Engineer: The target is a DUF86 domain-containing protein from Methanosarcinales: MELNEDRKSRYHSKIGYILEKMYSLPDNTAVLDELEIDGVLYRVQTSIEAAMDLAAMLVRDIGIEVGDDYDNIETLKEKKVIGAELAEELKRLNGMRNAIVHKYGGVNTELILQNLEIIKETLQIFVEIIEGELI

The starting design is an 82-residue minibinder: QRRVTSREFFQAAEALKKAARRLEAELARGERGGPEYRRELERAFRELEEKFPRLPRGEGSNEDQYRLLEEIKADVARLARQ

A model of the two together, with the target as the first chain:
């Protein structure tokens, strides 16, 4: 895959956004007030959205038709860019993001807060893989 | 020398953040003096800076990494004032 510097810069901008938001997540969620919880959920939502954008960008750049977020994850798995375990984890993250966006159905905030480390780890592995594709 | 990945940078930044919070708790319990605490945080931050490439500031694809580094620096400075 051959990318110009402007396209690579767009990838790095998304990667930086994800890392910045993950860094800003609290270490201890036991004492968060409602406003702080909303801030955490927003950071989780937007980090996952940026990761889905990275997946879509890569699908396009390897010459495949971009689909919805689940399609793009599956395409990256089919092309061996990511393994099956990471693909499954990314789909879980996308489901979590959808639940946050559609709070009307009763998002399980506590479950999301309990999984912040898993979210950070999954996103770290993914951005490392994306970064490797840009070399 | 081998280039540090974004994951490696993030993991080092997370480790620094956790170490700084541990030192802050020790200071609050009276277990460390203020100058010792400050010196250890500054040392840890310098070690983090040394792990990363020295790239032109504010240029192109590096800006997001510099932005994150500045946030970490601000965190260290805030904690060092305790």
């Amino acid at each position: 895959m051959e990318l110009n510097e402007d396209r690579k810069s767009r990838y790095h901008s998304k990667i930086g956004y994800i890392l910045e938001k993950m860094y800003s997540l609290p270490d201890n969620t036991a004492v968060l007030d409602e406003l702080e919880i909303d801030g955490v959920l927003y950071r989780v939502q937007t980090s996952i959205e940026a990761a889905m954008d990275l997946a879509a960008m890569l699908v396009r750049d390897i010459g495949i038709e971009v689909g919805d977020d689940y399609d793009n994850i599956e395409t990256l798995k089919e092309k061996k860019v990511i393994g099956a375990e990471l693909a499954e984890e990314l789909k879980r993250l996308n489901g979590m993001r959808n639940a946050i966006v559609h709070k009307y159905g009763g998002v399980n905030t506590e479950l999301i807060l309990q999984n912040l480390e898993i979210i950070k780890e999954t996103l770290q592995i993914f951005v490392e893989i994306i970064e490797g594709e840009l070399i | 020398q081998r280039r540090v990945t974004s994951r490696e940078f993030f993991q080092a930044a997370e480790a620094l953040k956790k170490a700084a919070r541990r030192l802050e708790a020790e200071l609050a319990r009276g277990e460390r003096g203020g100058p010792e605490y400050r010196r250890e945080l500054e040392r840890a931050f310098r070690e983090l800076e040394e792990k990363f490439p020295r790239l032109p500031r504010g240029e192109g694809s590096n800006e997001d990494q510099y932005r994150l580094l500045e946030e970490i620096k601000a965190d260290v400075a805030r904690l060092a004032r305790q």

Where does it sit?

Analyst: On a mostly helical patch of the target, where L19, M22 and Y23 lie amid polar residues such as H12, E20, Q124, E128 and E131. The binder meets it mainly with helices 1 and 3. Every structure and outcome here reflects a computed view of the interface, not a laboratory measurement.

Engineer: Binder E14 pairs with target K120 near E117, binder E59 has no steady partner, and binder D64 rests on target S13 and G16. Which direction does affinity move with E14M+E59Y+D64L?

Analyst: Downward, in the prediction. The mutant has no reliable placement, so contacts cannot tell us which change is responsible. The starting design remains the parent, the one we build on.

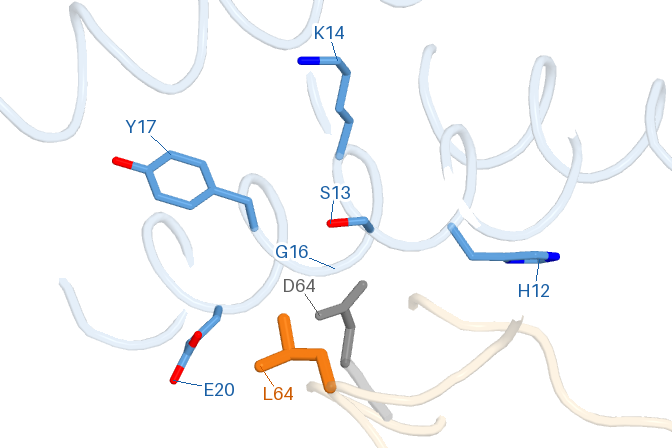
D64L, with the old side chain gray, the new one orange, and target residues including S13 and G16 blue. Each close-up shows one of several predicted models, with close polar atoms joined by dashes; the text follows the consensus of the predictions, so the two can differ.

Engineer: Binder F10 lies against target L19, M22, Y23 and Q124, while binder S61 and D64 cover target S9, H12, S13 and G16. Does F10R+S61D+D64E improve recognition?

Analyst: No, predicted recognition worsens greatly, and no convincing pose emerges. Putting a charge on a largely hydrophobic patch is a plausible cause, though F10R is not isolated.

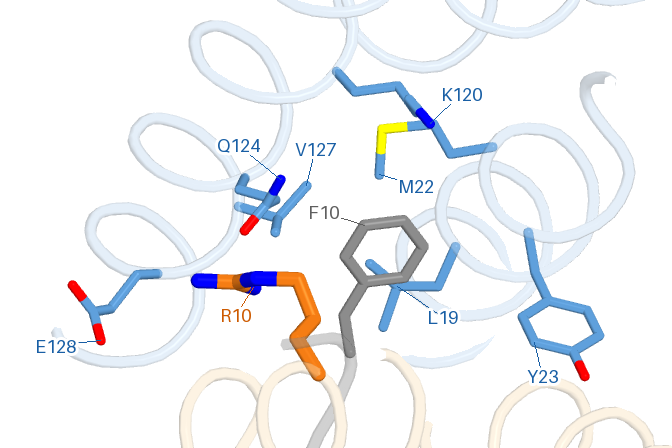
F10R overlaid on the parent's pose, near target L19, M22, Y23 and Q124.

Engineer: Binder S6 hydrogen-bonds to target E131, R67 grazes target E20, and L68 touches target L19 and Y23. If I introduce S6H+R67W+L68Y, does binding go down?

Analyst: Yes, it is predicted to drop sharply, leaving the docking uncertain. Three bulky rings may be more than this interface can accommodate.

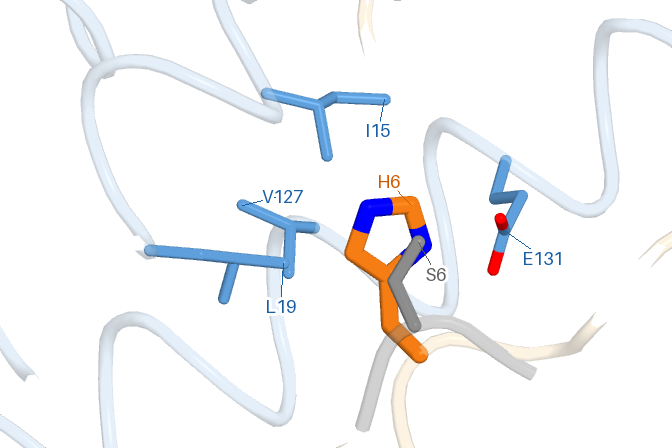
S6H overlaid on the parent's pose, near target L19 and E131.

Engineer: Binder R21 forms a salt bridge with target D27, Q65 brushes target E131, and L68 meets target L19 and Y23. Sum up the binding consequence of R21E+Q65F+L68I.

Analyst: A steep predicted decline, with no dependable pose. R21E could turn attraction to target D27 into repulsion, but the other changes may contribute.

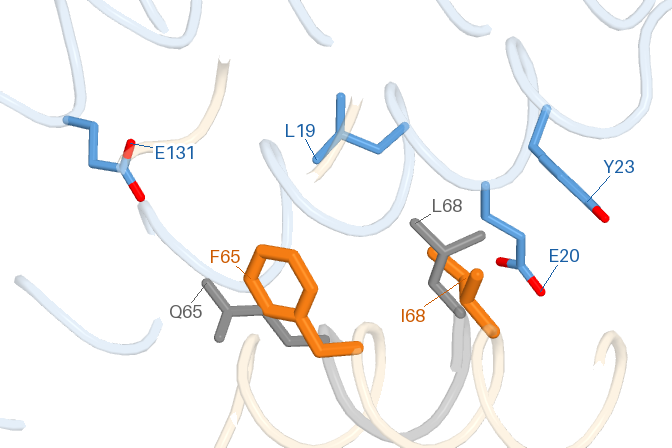
L68I and Q65F overlaid on the parent's pose, with target L19, E20, Y23 and E131.

Engineer: Binder E71 presses against the like-charged target E20, E14 pairs with target K120, and E59 lacks a partner. Which way does affinity move with E14M+E59Y+E71P?

Analyst: Upward, as modelled, and this becomes the parent. The binder shifts: M14 and P71 meet target Y23, Y59 lies against target H12 and hydrogen-bonds to target E131, and R67 settles on target E20. Shedding negative charge probably suits this acidic surface. E14M+E59Y lost alongside D64L, so context appears to matter.

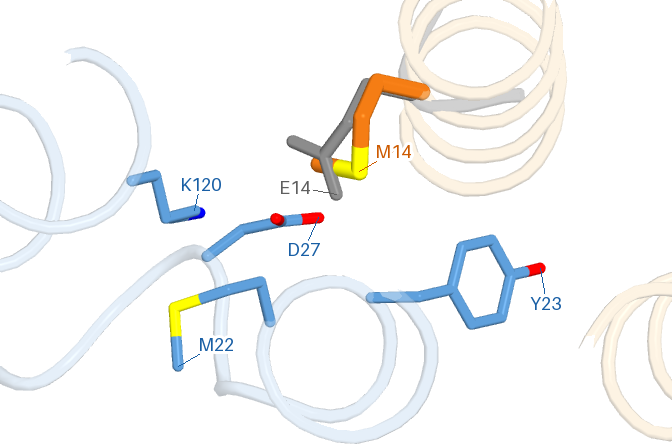
E14M with target M22, Y23, D27 and K120.

Engineer: Binder R67 now makes a salt bridge with target E20. Does R67F confer better recognition?

Analyst: No, computed recognition is far worse, and the binder cannot be placed with confidence. Phenylalanine cannot pair with a carboxylate, which suggests the arginine helps hold helix 3 on the target.

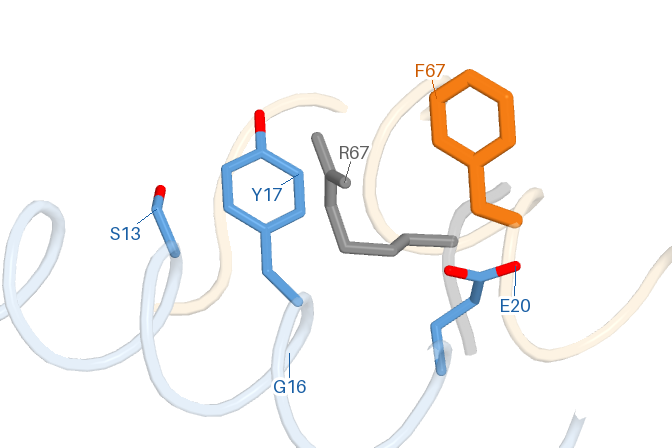
R67F with target S13, G16, Y17 and E20.

Engineer: Binder F10 covers the hydrophobic patch, Y59 touches target H12 and E131, and P71 touches target Y23. With F10Y+Y59A+P71R, does binding go down?

Analyst: Yes, predicted binding drops. Binder Y10 and R71 keep their predecessors' partners, but A59 only skims target E5. Losing the ring at 59 is a likely cost, though it is not tested alone.

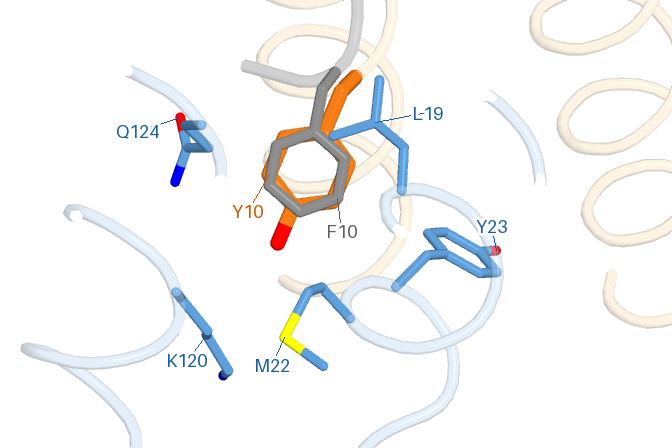
F10Y with target L19, M22, Y23 and Q124.

Engineer: Binder L68 sits against target G16 and L19. Describe the expected binding consequence of L68V.

Analyst: Decline. Valine hardly reaches target G16 and E20, and binder R67 loses its packing against that glutamate. The shorter side chain probably fills the space less well.

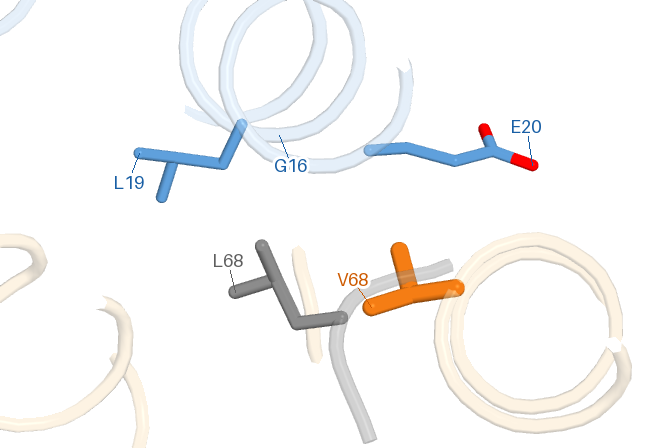
L68V with target G16, L19 and E20.

Engineer: Binder S6 and Y59 both hydrogen-bond to target E131, and P71 rests on target Y23. Where does affinity go with S6A+Y59A+P71E?

Analyst: Far downward, by prediction, with no trustworthy pose. The mutant removes both hydroxyls and restores an acid that originally sat beside target E20. Any of these could hurt.

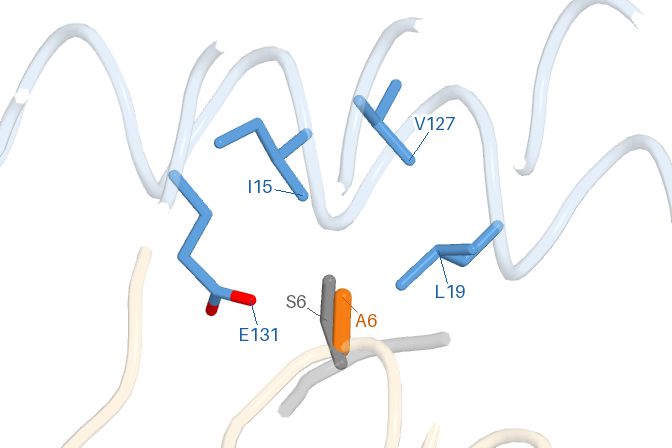
S6A with target I15, L19, V127 and E131.

Engineer: Binder T5, in the loop before helix 1, touches and hydrogen-bonds to target E128. Does T5S improve recognition?

Analyst: No, predicted recognition is about the same. Serine keeps both interactions, so threonine's methyl group seems dispensable. The parent retains T5.

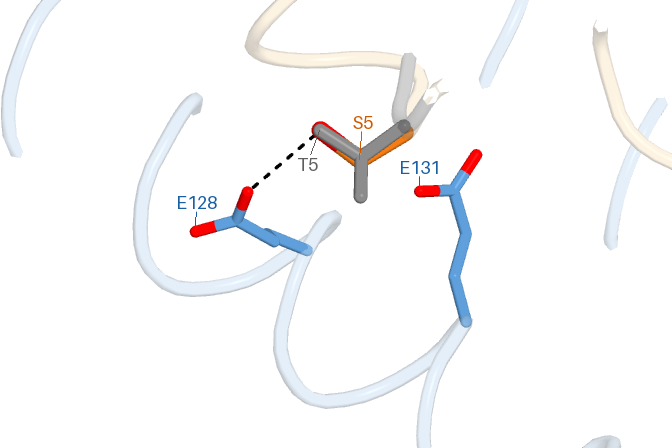
T5S with target E128 and E131.

Engineer: Binder I72 leans on target Y23. So if I introduce I72F, does binding go down?

Analyst: Yes, it drops in the model. F72 still meets target Y23, and binder P56, G58 and Y59 gain contacts, but T5 lets go of target E128 and R7 of target Q124. The larger ring may favor one part of the interface at another's expense.

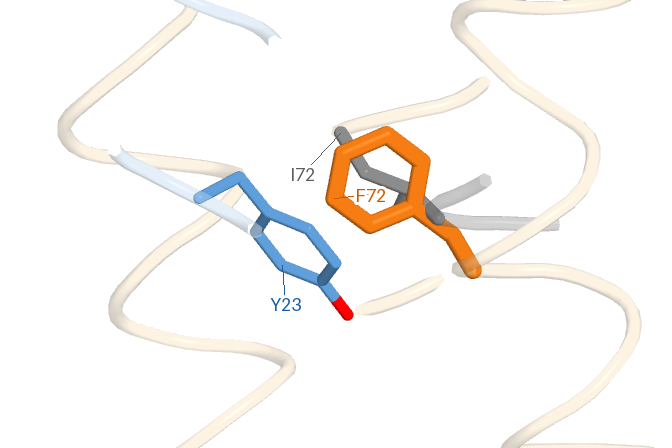
I72F with target Y23.

Engineer: Binder R7 forms salt bridges with target E121 and E128, F10 covers the hydrophobic patch, and P71 meets target Y23. Briefly, what does R7Q+F10L+P71T do to binding?

Analyst: A large predicted decline, without a settled pose. Lost charge pairing and reduced hydrophobic coverage are both plausible causes, and the three changes cannot be separated here.

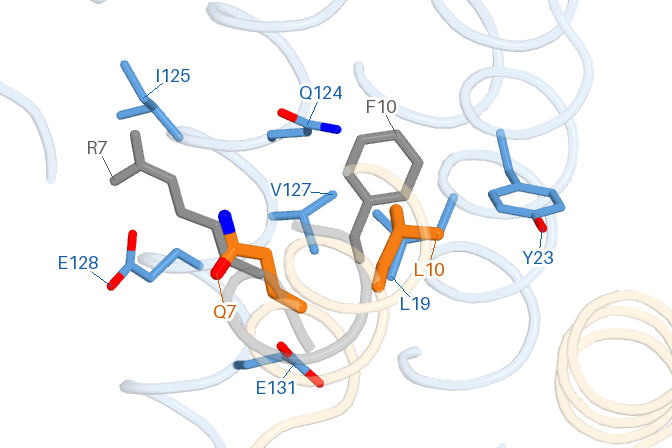
F10L and R7Q with target L19, Y23, Q124 and E128.

Engineer: Binder L16 has no lasting target contact, and D64 now just brushes target S13. Which direction does affinity move with L16V+D64L?

Analyst: Strongly upward, as predicted, giving a new parent. V16 stays off the target, and L64 lightly touches target G16 and L19. Binder L68 gains packing against target Y23, while binder D75 loses its hydrogen bond to it. These modest differences hardly explain so large a gain. Removing another acid may help, but neither change is isolated, and D64L was also in the first, losing mutant.

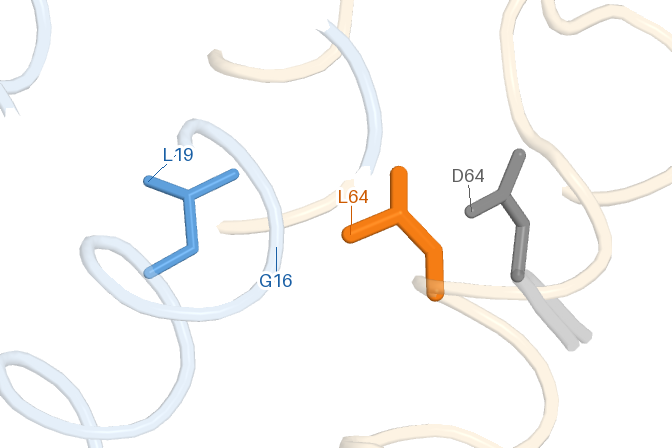
D64L with target G16 and L19, the old binder overlaid on the new pose.

Engineer: Binder F10 still contacts target L19, M22, Y23 and Q124. Does F10L alone improve recognition?

Analyst: No, modelled recognition worsens. Leucine keeps the other partners but misses target M22, although binder S6 picks up target L19. The ring's breadth seems better suited to spanning the patch.

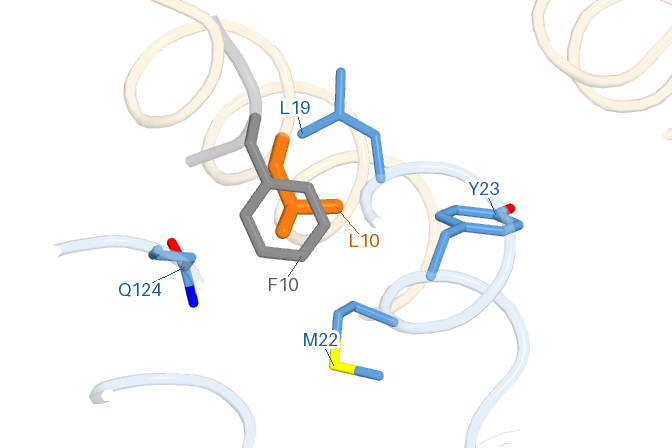
F10L with target L19, M22, Y23 and Q124.

Engineer: Binder Y59 engages target H12, I15 and E131, and L68 lies on target Y23. If I introduce Y59I+L68N, does binding fall?

Analyst: Yes, predicted binding falls steeply. The pose shifts, I59 only grazes target E131, N68 has no steady partner, and binder R67 loses its packing on target E20. Together the changes probably loosen helix 3's hold.

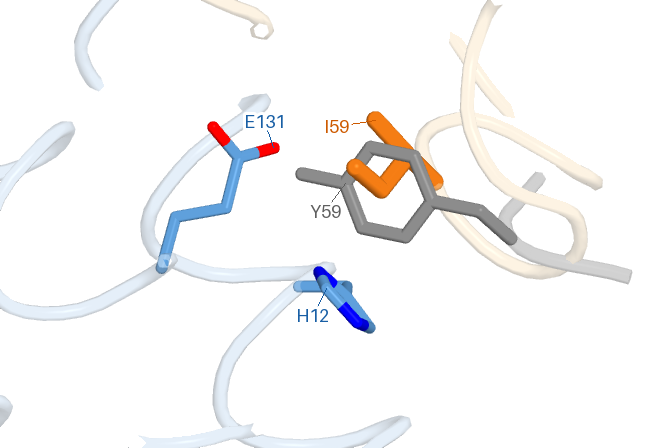
Y59I with target H12 and E131, the old binder overlaid on the new pose.

Engineer: Binder S61 no longer has a consistent target contact. Give me the expected binding consequence of S61A.

Analyst: Improvement. This becomes the parent. A61 has no steady contact either, but binder Y59 gains packing against target E5 and S9. Alanine favors helices and might help position that tyrosine, an indirect effect the contacts cannot confirm.

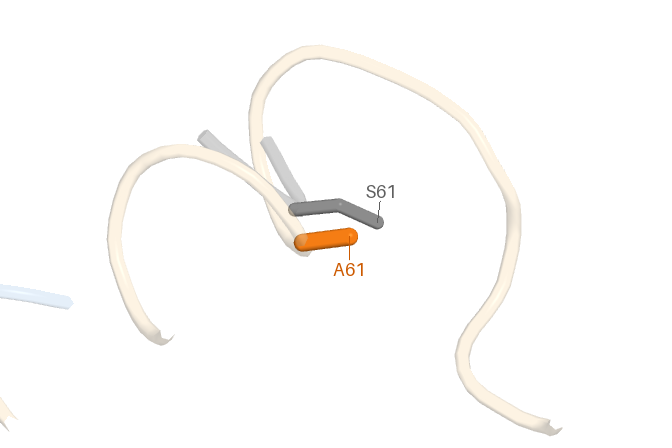
S61A, with no target residue close enough to be drawn.

Engineer: Binder K17 lies on target Y23 and hydrogen-bonds to the backbone of target Y23 and L25. Binder R67 spans target G16, Y17 and E20, pairing with the last. Which way does affinity move with K17R+R67K?

Analyst: Sharply downward, in the prediction. R17 keeps the lysine's contacts and adds a salt bridge to target D27. K67, however, only touches target E20, without a salt bridge, and binder Y59 loses target E5. That points toward position 67 without proving it. Preserving charge is apparently not enough.

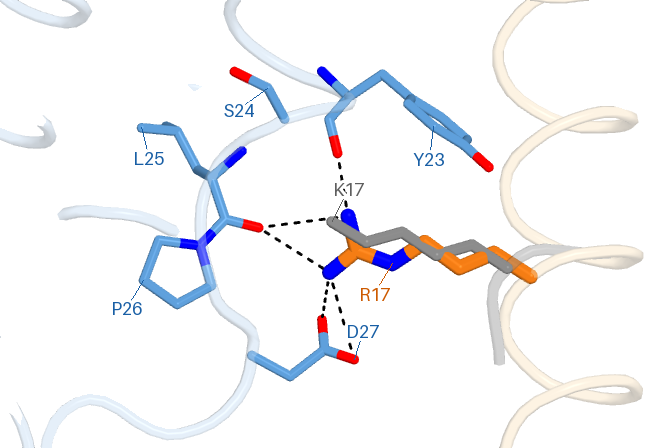
K17R with target Y23, L25 and D27.

Engineer: The parent's K17 still holds the target backbone at Y23 and L25. Does K17F confer improved recognition?

Analyst: No, predicted recognition is much worse, with no credible pose. A phenyl ring cannot donate hydrogen bonds to backbone carbonyls, so an anchor is probably lost.

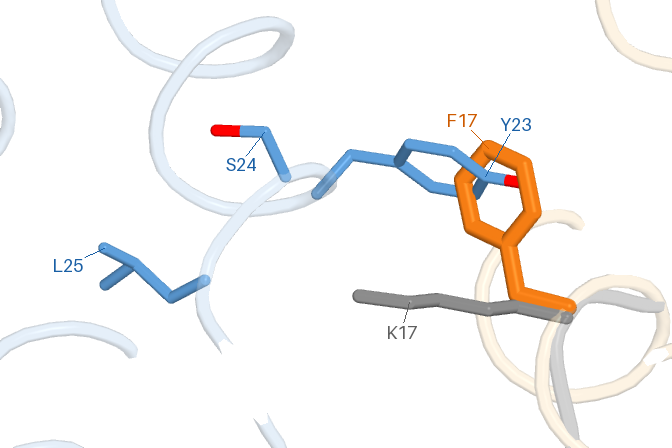
K17F overlaid on the parent's pose, with target Y23, S24 and L25.

Engineer: Which design comes out best overall?

Analyst: The one carrying E14M+L16V+E59Y+S61A+D64L+E71P. It has a confidently modelled interface and is predicted to bind far better than the start: QRRVTSREFFQAAMAVKKAARRLEAELARGERGGPEYRRELERAFRELEEKFPRLPRGYGANELQYRLLEPIKADVARLARQ

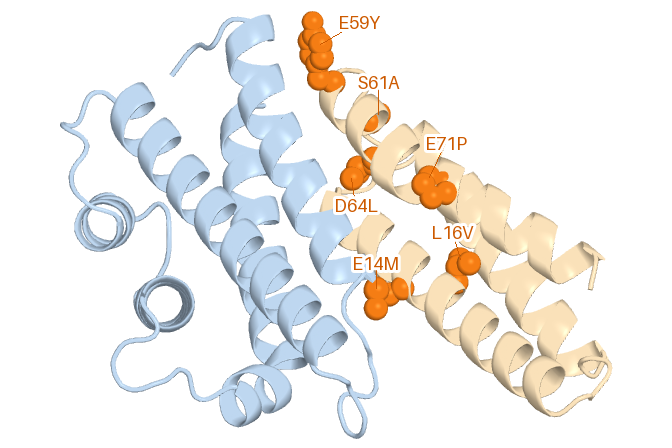
The final complex, with the target pale blue, the binder pale orange, and side chains that differ from the start as orange spheres.

Engineer: So what does this target want from a binder?

Analyst: The predictions favor nonpolar packing around target Y23, supplied by binder F10, A13, M14, L68 and I72, with the F10 ring also reaching target L19 and M22. Polar anchors on the binder surround that core: threonine or serine at 5 for target E128, S6 for target E131, R7 for target E121 and E128, a hydrogen-bond donor such as lysine at 17 for the target backbone, and arginine at 67 for target E20. Tyrosine at 59, with alanine at 61, extends the interface toward target E5, S9 and H12.

They also favor fewer acids facing this glutamate-rich site, though those gains come only in combinations that include P71. They disfavor smaller side chains at binder 10 and 68, and phenylalanine at 17, 67 or 72.